Engineer: The target is an archaeal methylated-DNA-[protein]-cysteine S-methyltransferase, a DNA repair protein, and our sequence may cover just one domain. The site spans several strands, their neighbouring loops and parts of helices.

The target sequence is: MASPDAGIYAREFEFLDRYVQFGAAGEKIIQLSFPEQPAAESRTDHDLLDRIEAYLNNETDDFRDVDVGLTVSTERRSVFEAVREIPYGEEAGVDQLVRMAPVLDPNDDESRRIVREALADNPVPLVIPDHRVRDGPSGAPPAVEQKLRSIEGL

The starting 65-residue minibinder is: RDLRDMTREELKELYVELFKDDIEEFGLSPEEGGRIYMAFFDDPGDENAHERMVRLLERYMARNQ

Structure prediction before any mutation:
């Protein structure tokens, strides 16, 4: 099975009133966003777009097998790995994420700030499902986050 | 220099410089890497996108000081 070409991929999703756009190096996803218009050179032929379409039509998907390329601190990586453990249709609080991220000290006041900042700066929302975090910010626009939560009954 | 005063092109060049090894590890040319990463932060429908890029770069640079 050949890897897709590196580039920017995007497709319009009427439910979101937005595009889903992501940058990929082959199968590795390195950023994802929800712009109003796609990048001029965007393509539509990435399998993840088909999975996103199915997810938006209420098919369960955790995207756990999607390879993500992150350029983030060890602390943020640990937060994102914990977020990816939250199953479809379930949610976790920021305090739970601190306990799930082994590099963070639950007794350190900065741990909650680190988690919240990581969530706000999430480079790959949806695949890293920050919308499943009950009381934290999202890398997605608020309207998109709310729609993703509604898909999952949250 | 305050990153908030930099142009979009200046921020793109800085990003590519700082993350050159990661871009190459992902199998991207510098031009591809720069274009892909900037698309994440270039969204007129999200007023916070530019600020997120600035904060990412600020934290990376502070960690390497």
């Amino acid at each position: 099975m050949a890897s897709p070409d590196a580039g920017i991929y995007a497709r319009e999703f009427e439910f979101l009133d937005r595009y889903v756009q992501f940058g990929a190096a082959g199968e590795k996803i390195i950023q994802l966003s929800f712009p109003e218009q796609p990048a001029a050179e965007s393509r539509t032929d990435h399998d993840l777009l088909d999975r996103i379409e199915a997810y938006l039509n209420n098919e369960t998907d955790d995207f756990r097998d999607v390879d993500v390329g992150l350029t983030v601190s060890t602390e943020r990586r640990s937060v994102f790995e914990a977020v990816r453990e939250i199953p479809y249709g379930e949610e976790a609080g920021v305090d739970q994420l601190v306990r799930m991220a082994p590099v963070l000290d639950p007794n350190d006041d900065e741990s909650r700030r680190i988690v919240r900042e990581a969530l706000a700066d999430n480079p790959v929302p949806l695949v890293i499902p920050d919308h499943r975090v009950r009381d934290g910010p999202s890398g997605a626009p608020p309207a998109v986050e709310q729609k993703l939560r509604s898909i999952e009954g949250l | 220099r305050d990153l908030r005063d930099m142009t979009r092109e200046e921020l793109k060049e800085l990003y590519v410089e700082l993350f050159k090894d990661d871009i190459e590890e992902f199998g991207l040319s510098p031009e591809e890497g720069g274009r892909i990463y900037m698309a994440f932060f270039d969204d007129p429908g999200d007023e916070n996108a530019h600020e997120r890029m600035v904060r990412l770069l600020e934290r990376y640079m502070a960690r390497n000081q």

Analyst: All structures here are computed, as is every rise or fall in binding, with no measurement to confirm them. Each variant carries swaps in the binder and is compared with the reference, the best design so far.

Engineer: What does p.Arg63Lys do in helix 3?

Analyst: It leaves predicted binding about the same, so the start remains the reference. The start has no reliable placement on the target, which leaves no old contacts to compare. The new lysine keeps the positive charge and only grazes target Ser73.

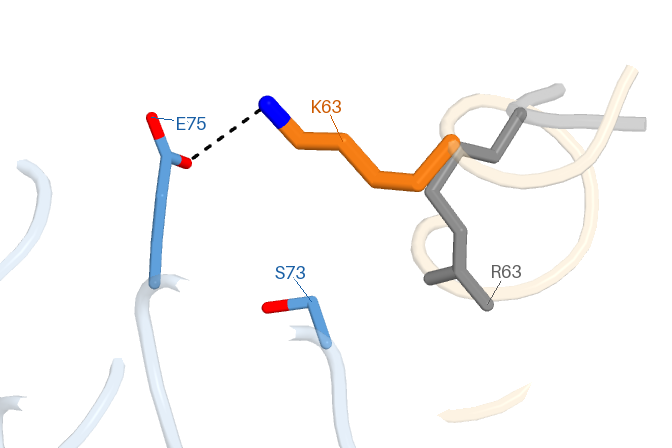
The p.Arg63Lys swap with target Ser73 and Glu75, showing the old side chain in gray, the new in orange and target residues in blue. These views use one predicted model apiece and draw its polar contacts as dashes; a bond that most other predictions lack is treated as absent in the text.

Engineer: And the loop swaps p.Asp43Met and p.Gly45Tyr together?

Analyst: Predicted binding is essentially unchanged, and neither is kept. The pair removes a negative charge and adds two large side chains that could cover target surface, but the binder's placement is uncertain both before and after.

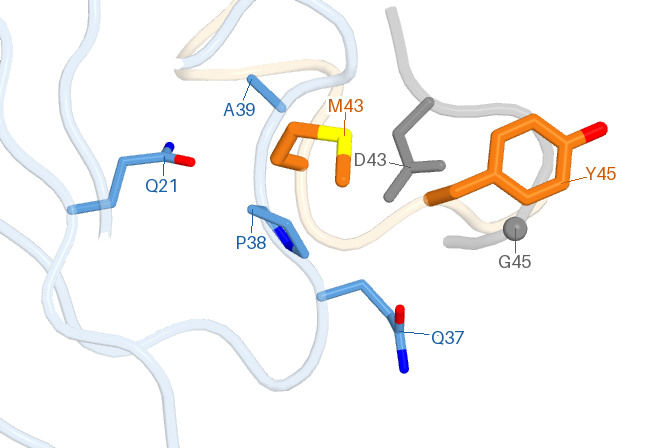
The p.Asp43Met and p.Gly45Tyr swaps, with the old binder laid onto the new pose, and target Gln21, Gln37, Pro38 and Ala39.

Engineer: What about p.Gly45Gln alone?

Analyst: This variant is neither a better nor a poorer predicted binder, so the reference stays. Glutamine offers hydrogen-bonding groups that the loop's glycine lacks, yet no dependable binding arrangement emerges.

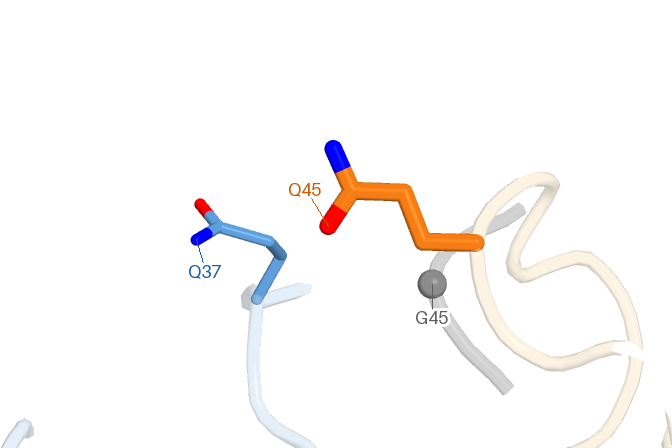
The p.Gly45Gln swap and target Gln37, with the old binder laid onto the new pose.

Engineer: How do p.Phe19Trp and p.Phe26Arg fare together in helix 1?

Analyst: They are predicted to impair binding and are dropped. One enlarges an aromatic ring, while the other replaces a ring with a flexible, charged chain. Neither design docks convincingly, so contacts cannot explain the loss or assign it to one swap.

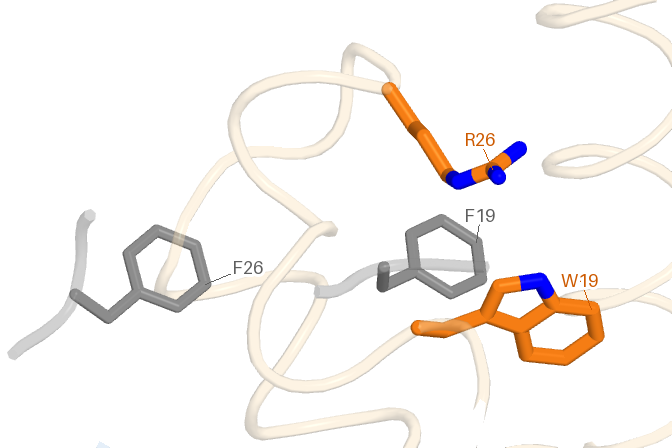
The p.Phe19Trp and p.Phe26Arg swaps, with the old binder laid onto the new pose.

Engineer: What happens with p.Phe40Gly in helix 2?

Analyst: That variant is a far better predicted binder and becomes the reference. The binder now takes a defined position, with its Gly40 lightly touching target Gln31 and Ser33. Glycine has no side chain to contribute, so the likely benefit is room: the phenyl ring may keep helix 2 from settling against this target strand.

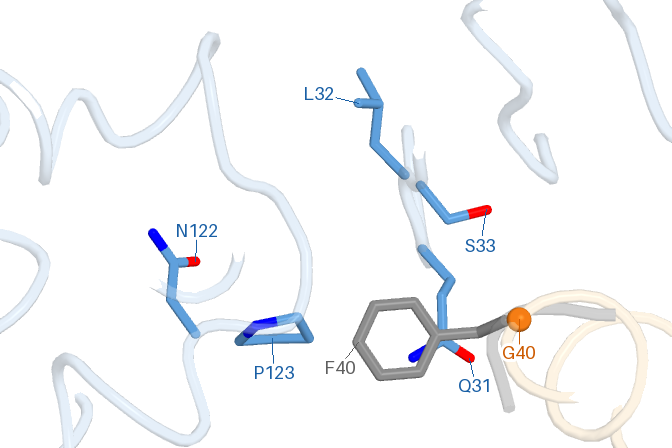
The p.Phe40Gly swap with target Gln31, Leu32, Ser33, Asn122 and Pro123.

Engineer: On that reference, what about p.Tyr15Ser in helix 1 with p.Glu32Trp in helix 2?

Analyst: The pair is predicted to impair binding greatly and is not kept. In the reference, binder Tyr15 rests against target Thr71 and hydrogen-bonds to it, while binder Glu32 lies against target Ala6. The variant loses its defined placement. Serine may be too short to reach, or tryptophan too bulky to fit, but the pair cannot separate those effects.

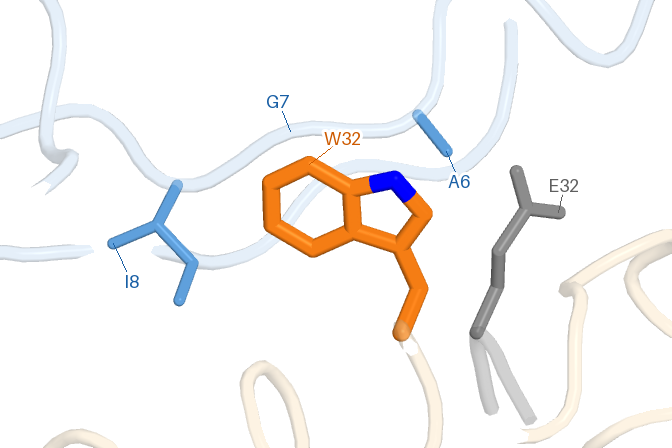
The p.Glu32Trp swap with target Ala6, Gly7 and Ile8.

Engineer: And p.Glu32Tyr by itself?

Analyst: It gives a much poorer predicted binder, so Glu32 stays. The glutamate meets target Ala6, whereas with tyrosine the whole binder's placement becomes uncertain. One swap here is enough to do that, perhaps because a rigid ring fits badly or because the negative charge matters.

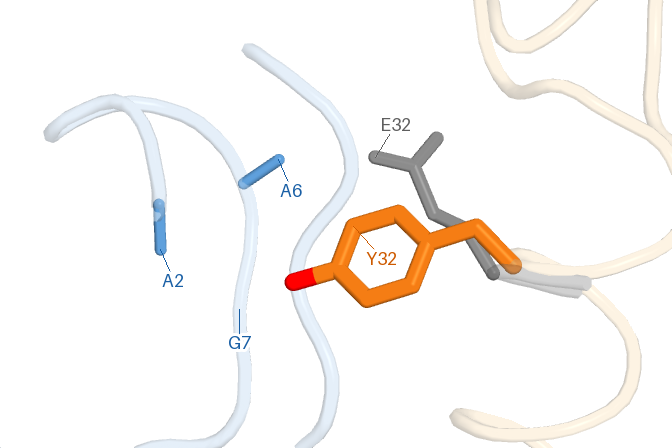
The p.Glu32Tyr swap with target Ala2, Ala6 and Gly7.

Engineer: What comes of combining p.Phe26Leu in helix 1 with p.Asp43Asn in the loop?

Analyst: This is a far poorer predicted binder, and the reference holds. Binder Phe26 nestles against target Lys28, Ile30, Gly69, Leu70 and Thr71, spanning a strand and a loop. Binder Asp43 leans on target Pro35 and hydrogen-bonds to the backbone of target Glu36. With a smaller hydrophobic group and a neutral amide in their places, no reliable docking remains. Either swap, or both, could be responsible.

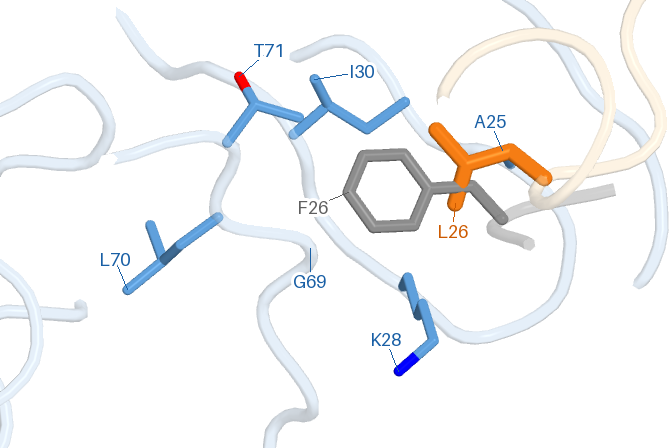
The p.Phe26Leu swap with target Ala25, Lys28, Ile30, Gly69, Leu70 and Thr71.

Engineer: How does p.Phe41Thr do in helix 2?

Analyst: It is predicted to impair binding severely and is discarded. Binder Phe41 only brushes target Gln31, and threonine makes no lasting target contact. Over in helix 3, binder Tyr60 also loses its packing against target Val72 and Ser73. That distant loss suggests the ring helps hold the binder's helices in position.

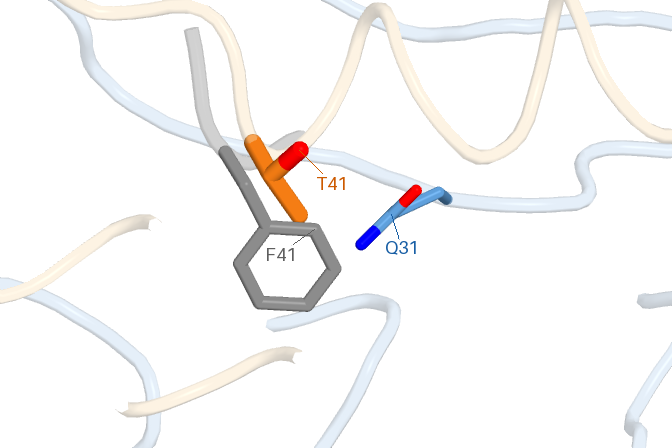
The p.Phe41Thr swap with target Gln31.

Engineer: What about p.Phe19Thr in helix 1?

Analyst: The result is a much poorer predicted binder, so Phe19 stays. Both side chains sit against target Thr71, but the contacts of helix 3 change. Binder Tyr60 loses its packing with target Val72 and Ser73, and binder Arg63 trades a salt bridge to target Glu75 for contact with Ser73. The large ring may brace the surrounding interface in a way that small, polar threonine cannot.

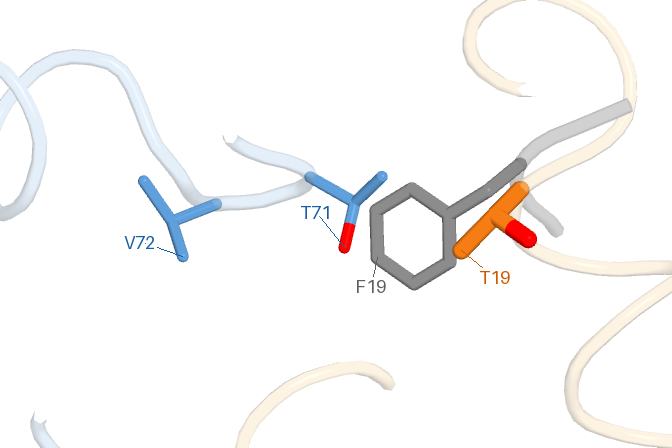
The p.Phe19Thr swap with target Thr71 and Val72.

Engineer: And p.Tyr37His in helix 2?

Analyst: That swap is predicted to impair binding and is left out. Binder Tyr37 skims target Gln31, while the smaller histidine keeps no consistent contact. Binder Glu32 also stops resting against target Ala6, so the tyrosine may help seat this helix.

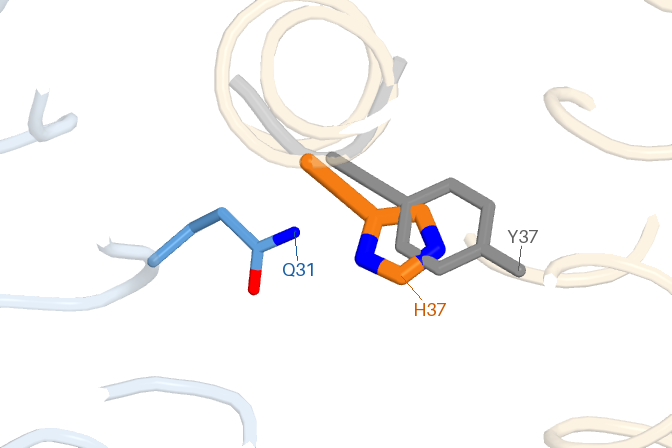
The p.Tyr37His swap with target Gln31.

Engineer: What does p.Leu56Phe do in helix 3?

Analyst: It makes a poorer predicted binder, and the reference is unchanged. Leucine just reaches target Asp121, and phenylalanine grazes both that residue and target Thr71. Binder Arg59 gains contact with target Arg76, but packing is lost between binder Phe26 and target Leu70, and between binder Tyr60 and target Ser73. The ring may displace its neighbours without fitting closely itself.

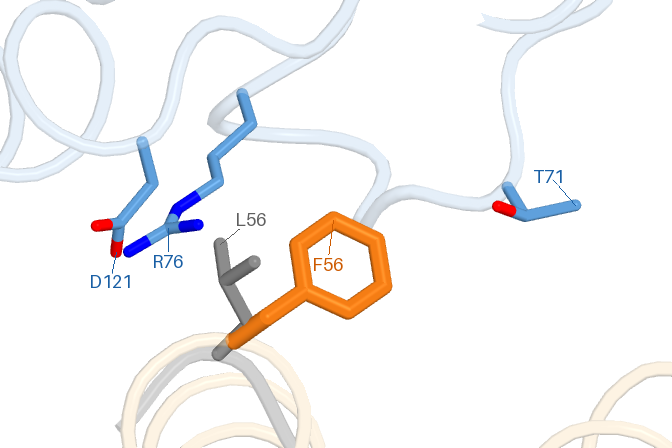
The p.Leu56Phe swap with target Thr71, Arg76 and Asp121.

Engineer: How about p.Leu56Ile with p.Arg63Glu in the same helix?

Analyst: Together they are predicted to improve binding, and both enter the reference. Binder Ile56 sits more fully against target Asp121 than leucine does. The old binder Arg63 forms salt bridges with target Glu75 and Glu110 and touches Ile114, but lies near the target's positive Arg113. The new Glu63 instead lies along target Ser73 and Thr74, hydrogen-bonding to the threonine's side chain and backbone. A carboxylate plausibly suits this spot, where a target helix begins and backbone amides tend to be exposed.

Elsewhere, binder Arg52 gains contact with target Asp121, and binder Arg55 comes near the like-charged target Arg76. Binder Asp22 and Phe26 lose their packing with target Thr71 and Leu70 respectively, and binder Asp43 loses its hydrogen bond to target Glu36. Neither swap can take sole credit for the net gain.

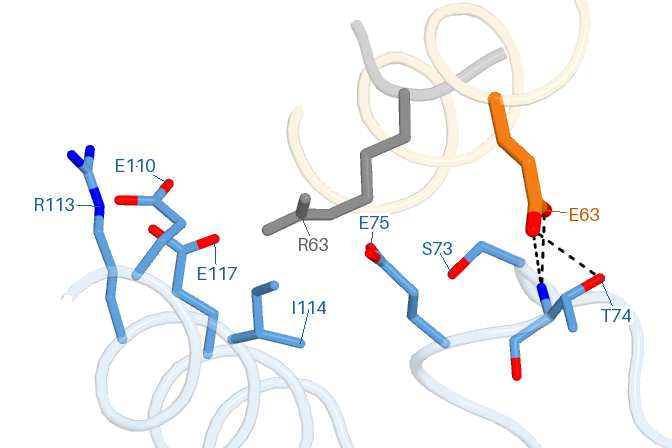
The p.Arg63Glu swap with target Ser73, Thr74, Glu75, Glu110, Arg113, Ile114 and Glu117.

Engineer: What happens with p.Phe19Arg in helix 1 plus p.Glu32Gly in helix 2?

Analyst: The variant is a far poorer predicted binder, and both swaps are dropped. In the reference, binder Phe19 presses against target Thr71, and binder Glu32 lightly touches target Ala6. The variant has no trustworthy placement. Arginine puts charge where a hydrophobic ring sits, and glycine can loosen a helix, so either might contribute.

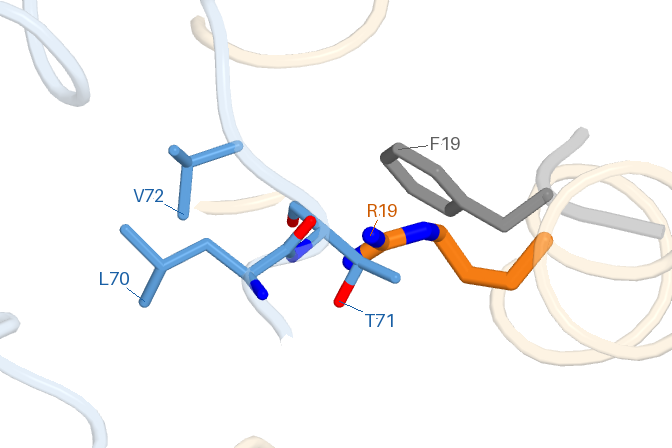
The p.Phe19Arg swap and target Leu70, Thr71 and Val72, with the variant laid onto the earlier design's pose.

Engineer: And p.Tyr60His in helix 3?

Analyst: Histidine is predicted to impair binding, so Tyr60 remains. Both rings make only glancing contact with target Val72 and Ser73, which does not explain the difference. However, binder Tyr15 loses its hydrogen bond to target Thr71, hinting that the larger ring supports that interaction indirectly.

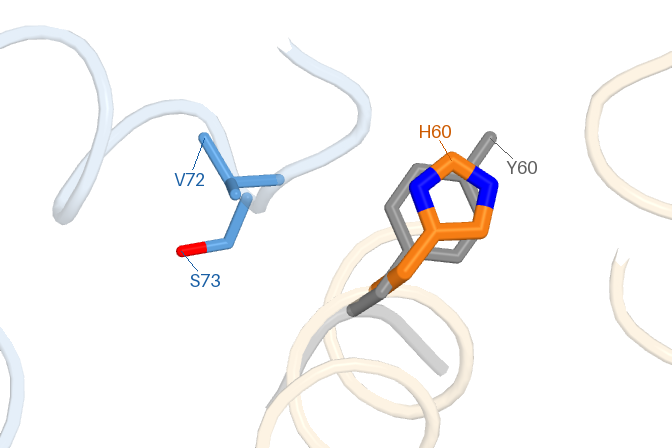
The p.Tyr60His swap with target Val72 and Ser73.

Engineer: What does p.Phe26Leu do on its own?

Analyst: It yields a poorer predicted binder and is not carried forward. Phenylalanine reaches target Lys28, Ile30, Gly69 and Thr71. Leucine keeps the first two and adds target Ala25, but misses the loop residues. The hydrogen bond from binder Tyr15 to target Thr71 also goes, as does the packing of binder Ile36 against target Ile30. Hydrophobicity alone seems insufficient without the ring's reach from strand to loop.

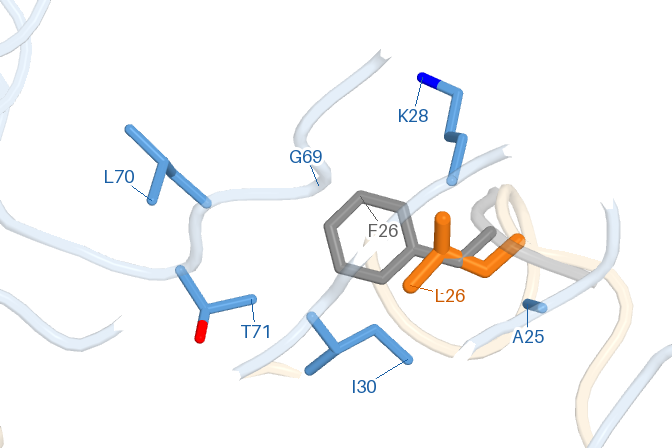
The p.Phe26Leu swap with target Ala25, Lys28, Ile30, Gly69, Leu70 and Thr71.

Engineer: How does p.Arg59Asn fare in helix 3?

Analyst: This variant is a better predicted binder and becomes the reference. Arginine makes salt bridges with target Glu75 and Glu117, but also lies against the positively charged target Arg76. Asparagine gives up the bridges, stays against Arg76, and hydrogen-bonds to both it and target Ser73. Binder Arg55 is no longer close to Arg76 either. Less repulsion and the new hydrogen bonds probably outweigh the lost bridges.

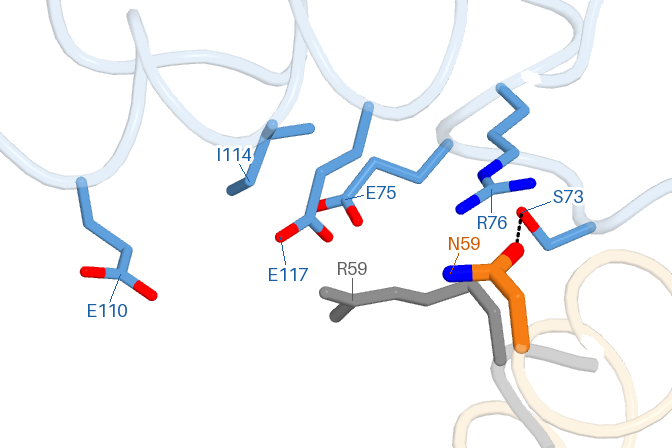
The p.Arg59Asn swap with target Ser73, Glu75, Arg76, Glu110, Ile114 and Glu117.

Engineer: What about p.Arg35Glu in helix 2?

Analyst: Predicted binding stays about level, and the reference keeps Arg35. The arginine only skims target Ile8 and Glu41. Glutamate has no persistent target contact, though binder Ile36 gains packing against target Ile8. Tolerance of a charge reversal suggests that this position is peripheral.

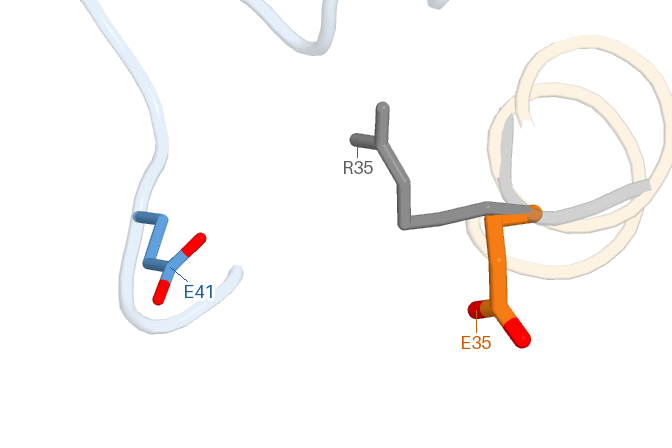
The p.Arg35Glu swap with target Glu41.

Engineer: Which design comes out best overall?

Analyst: The one carrying p.Phe40Gly, p.Leu56Ile, p.Arg59Asn and p.Arg63Glu. It is a far better predicted binder than the start, with a confidently modelled interface.

Its sequence is: RDLRDMTREELKELYVELFKDDIEEFGLSPEEGGRIYMAGFDDPGDENAHERMVRILENYMAENQ

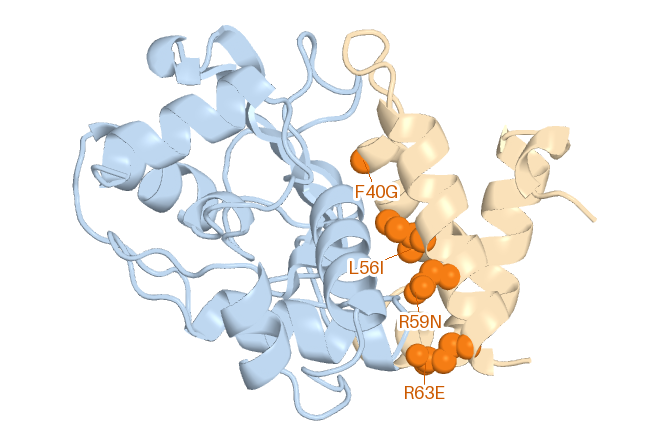
The whole final complex, with the target pale blue, the binder pale orange and side chains that differ from the start as orange spheres.

Engineer: So what does this target want from a binder?

Analyst: The predictions favor aromatic side chains on helix 1 around target Thr71. Binder Tyr15 supplies a hydrogen bond, Phe19 adds packing, and Phe26 reaches across to target Lys28 and Ile30. On helix 2 they favor glycine over phenylalanine at position 40. That probably allows the close approach in which the backbones of binder Ile36 and Ala39 hydrogen-bond to target Gln31 and Gln21 respectively.

On helix 3 they favor a neutral amide at position 59, beside target Arg76. They also favor the combination of isoleucine at 56, against target Asp121, and glutamate at 63, hydrogen-bonding to target Thr74 and the backbone of Glu75 despite that residue's like charge. Binder Arg52 and Arg55 meet target Asp121 too, the latter through a salt bridge.

The predictions disfavor smaller replacements for the rings at binder positions 19 and 26, tyrosine at 32 and phenylalanine at 56. They also argue against trimming binder Tyr37, Phe41 or Tyr60, which hardly contact the target but appear to support the residues that do.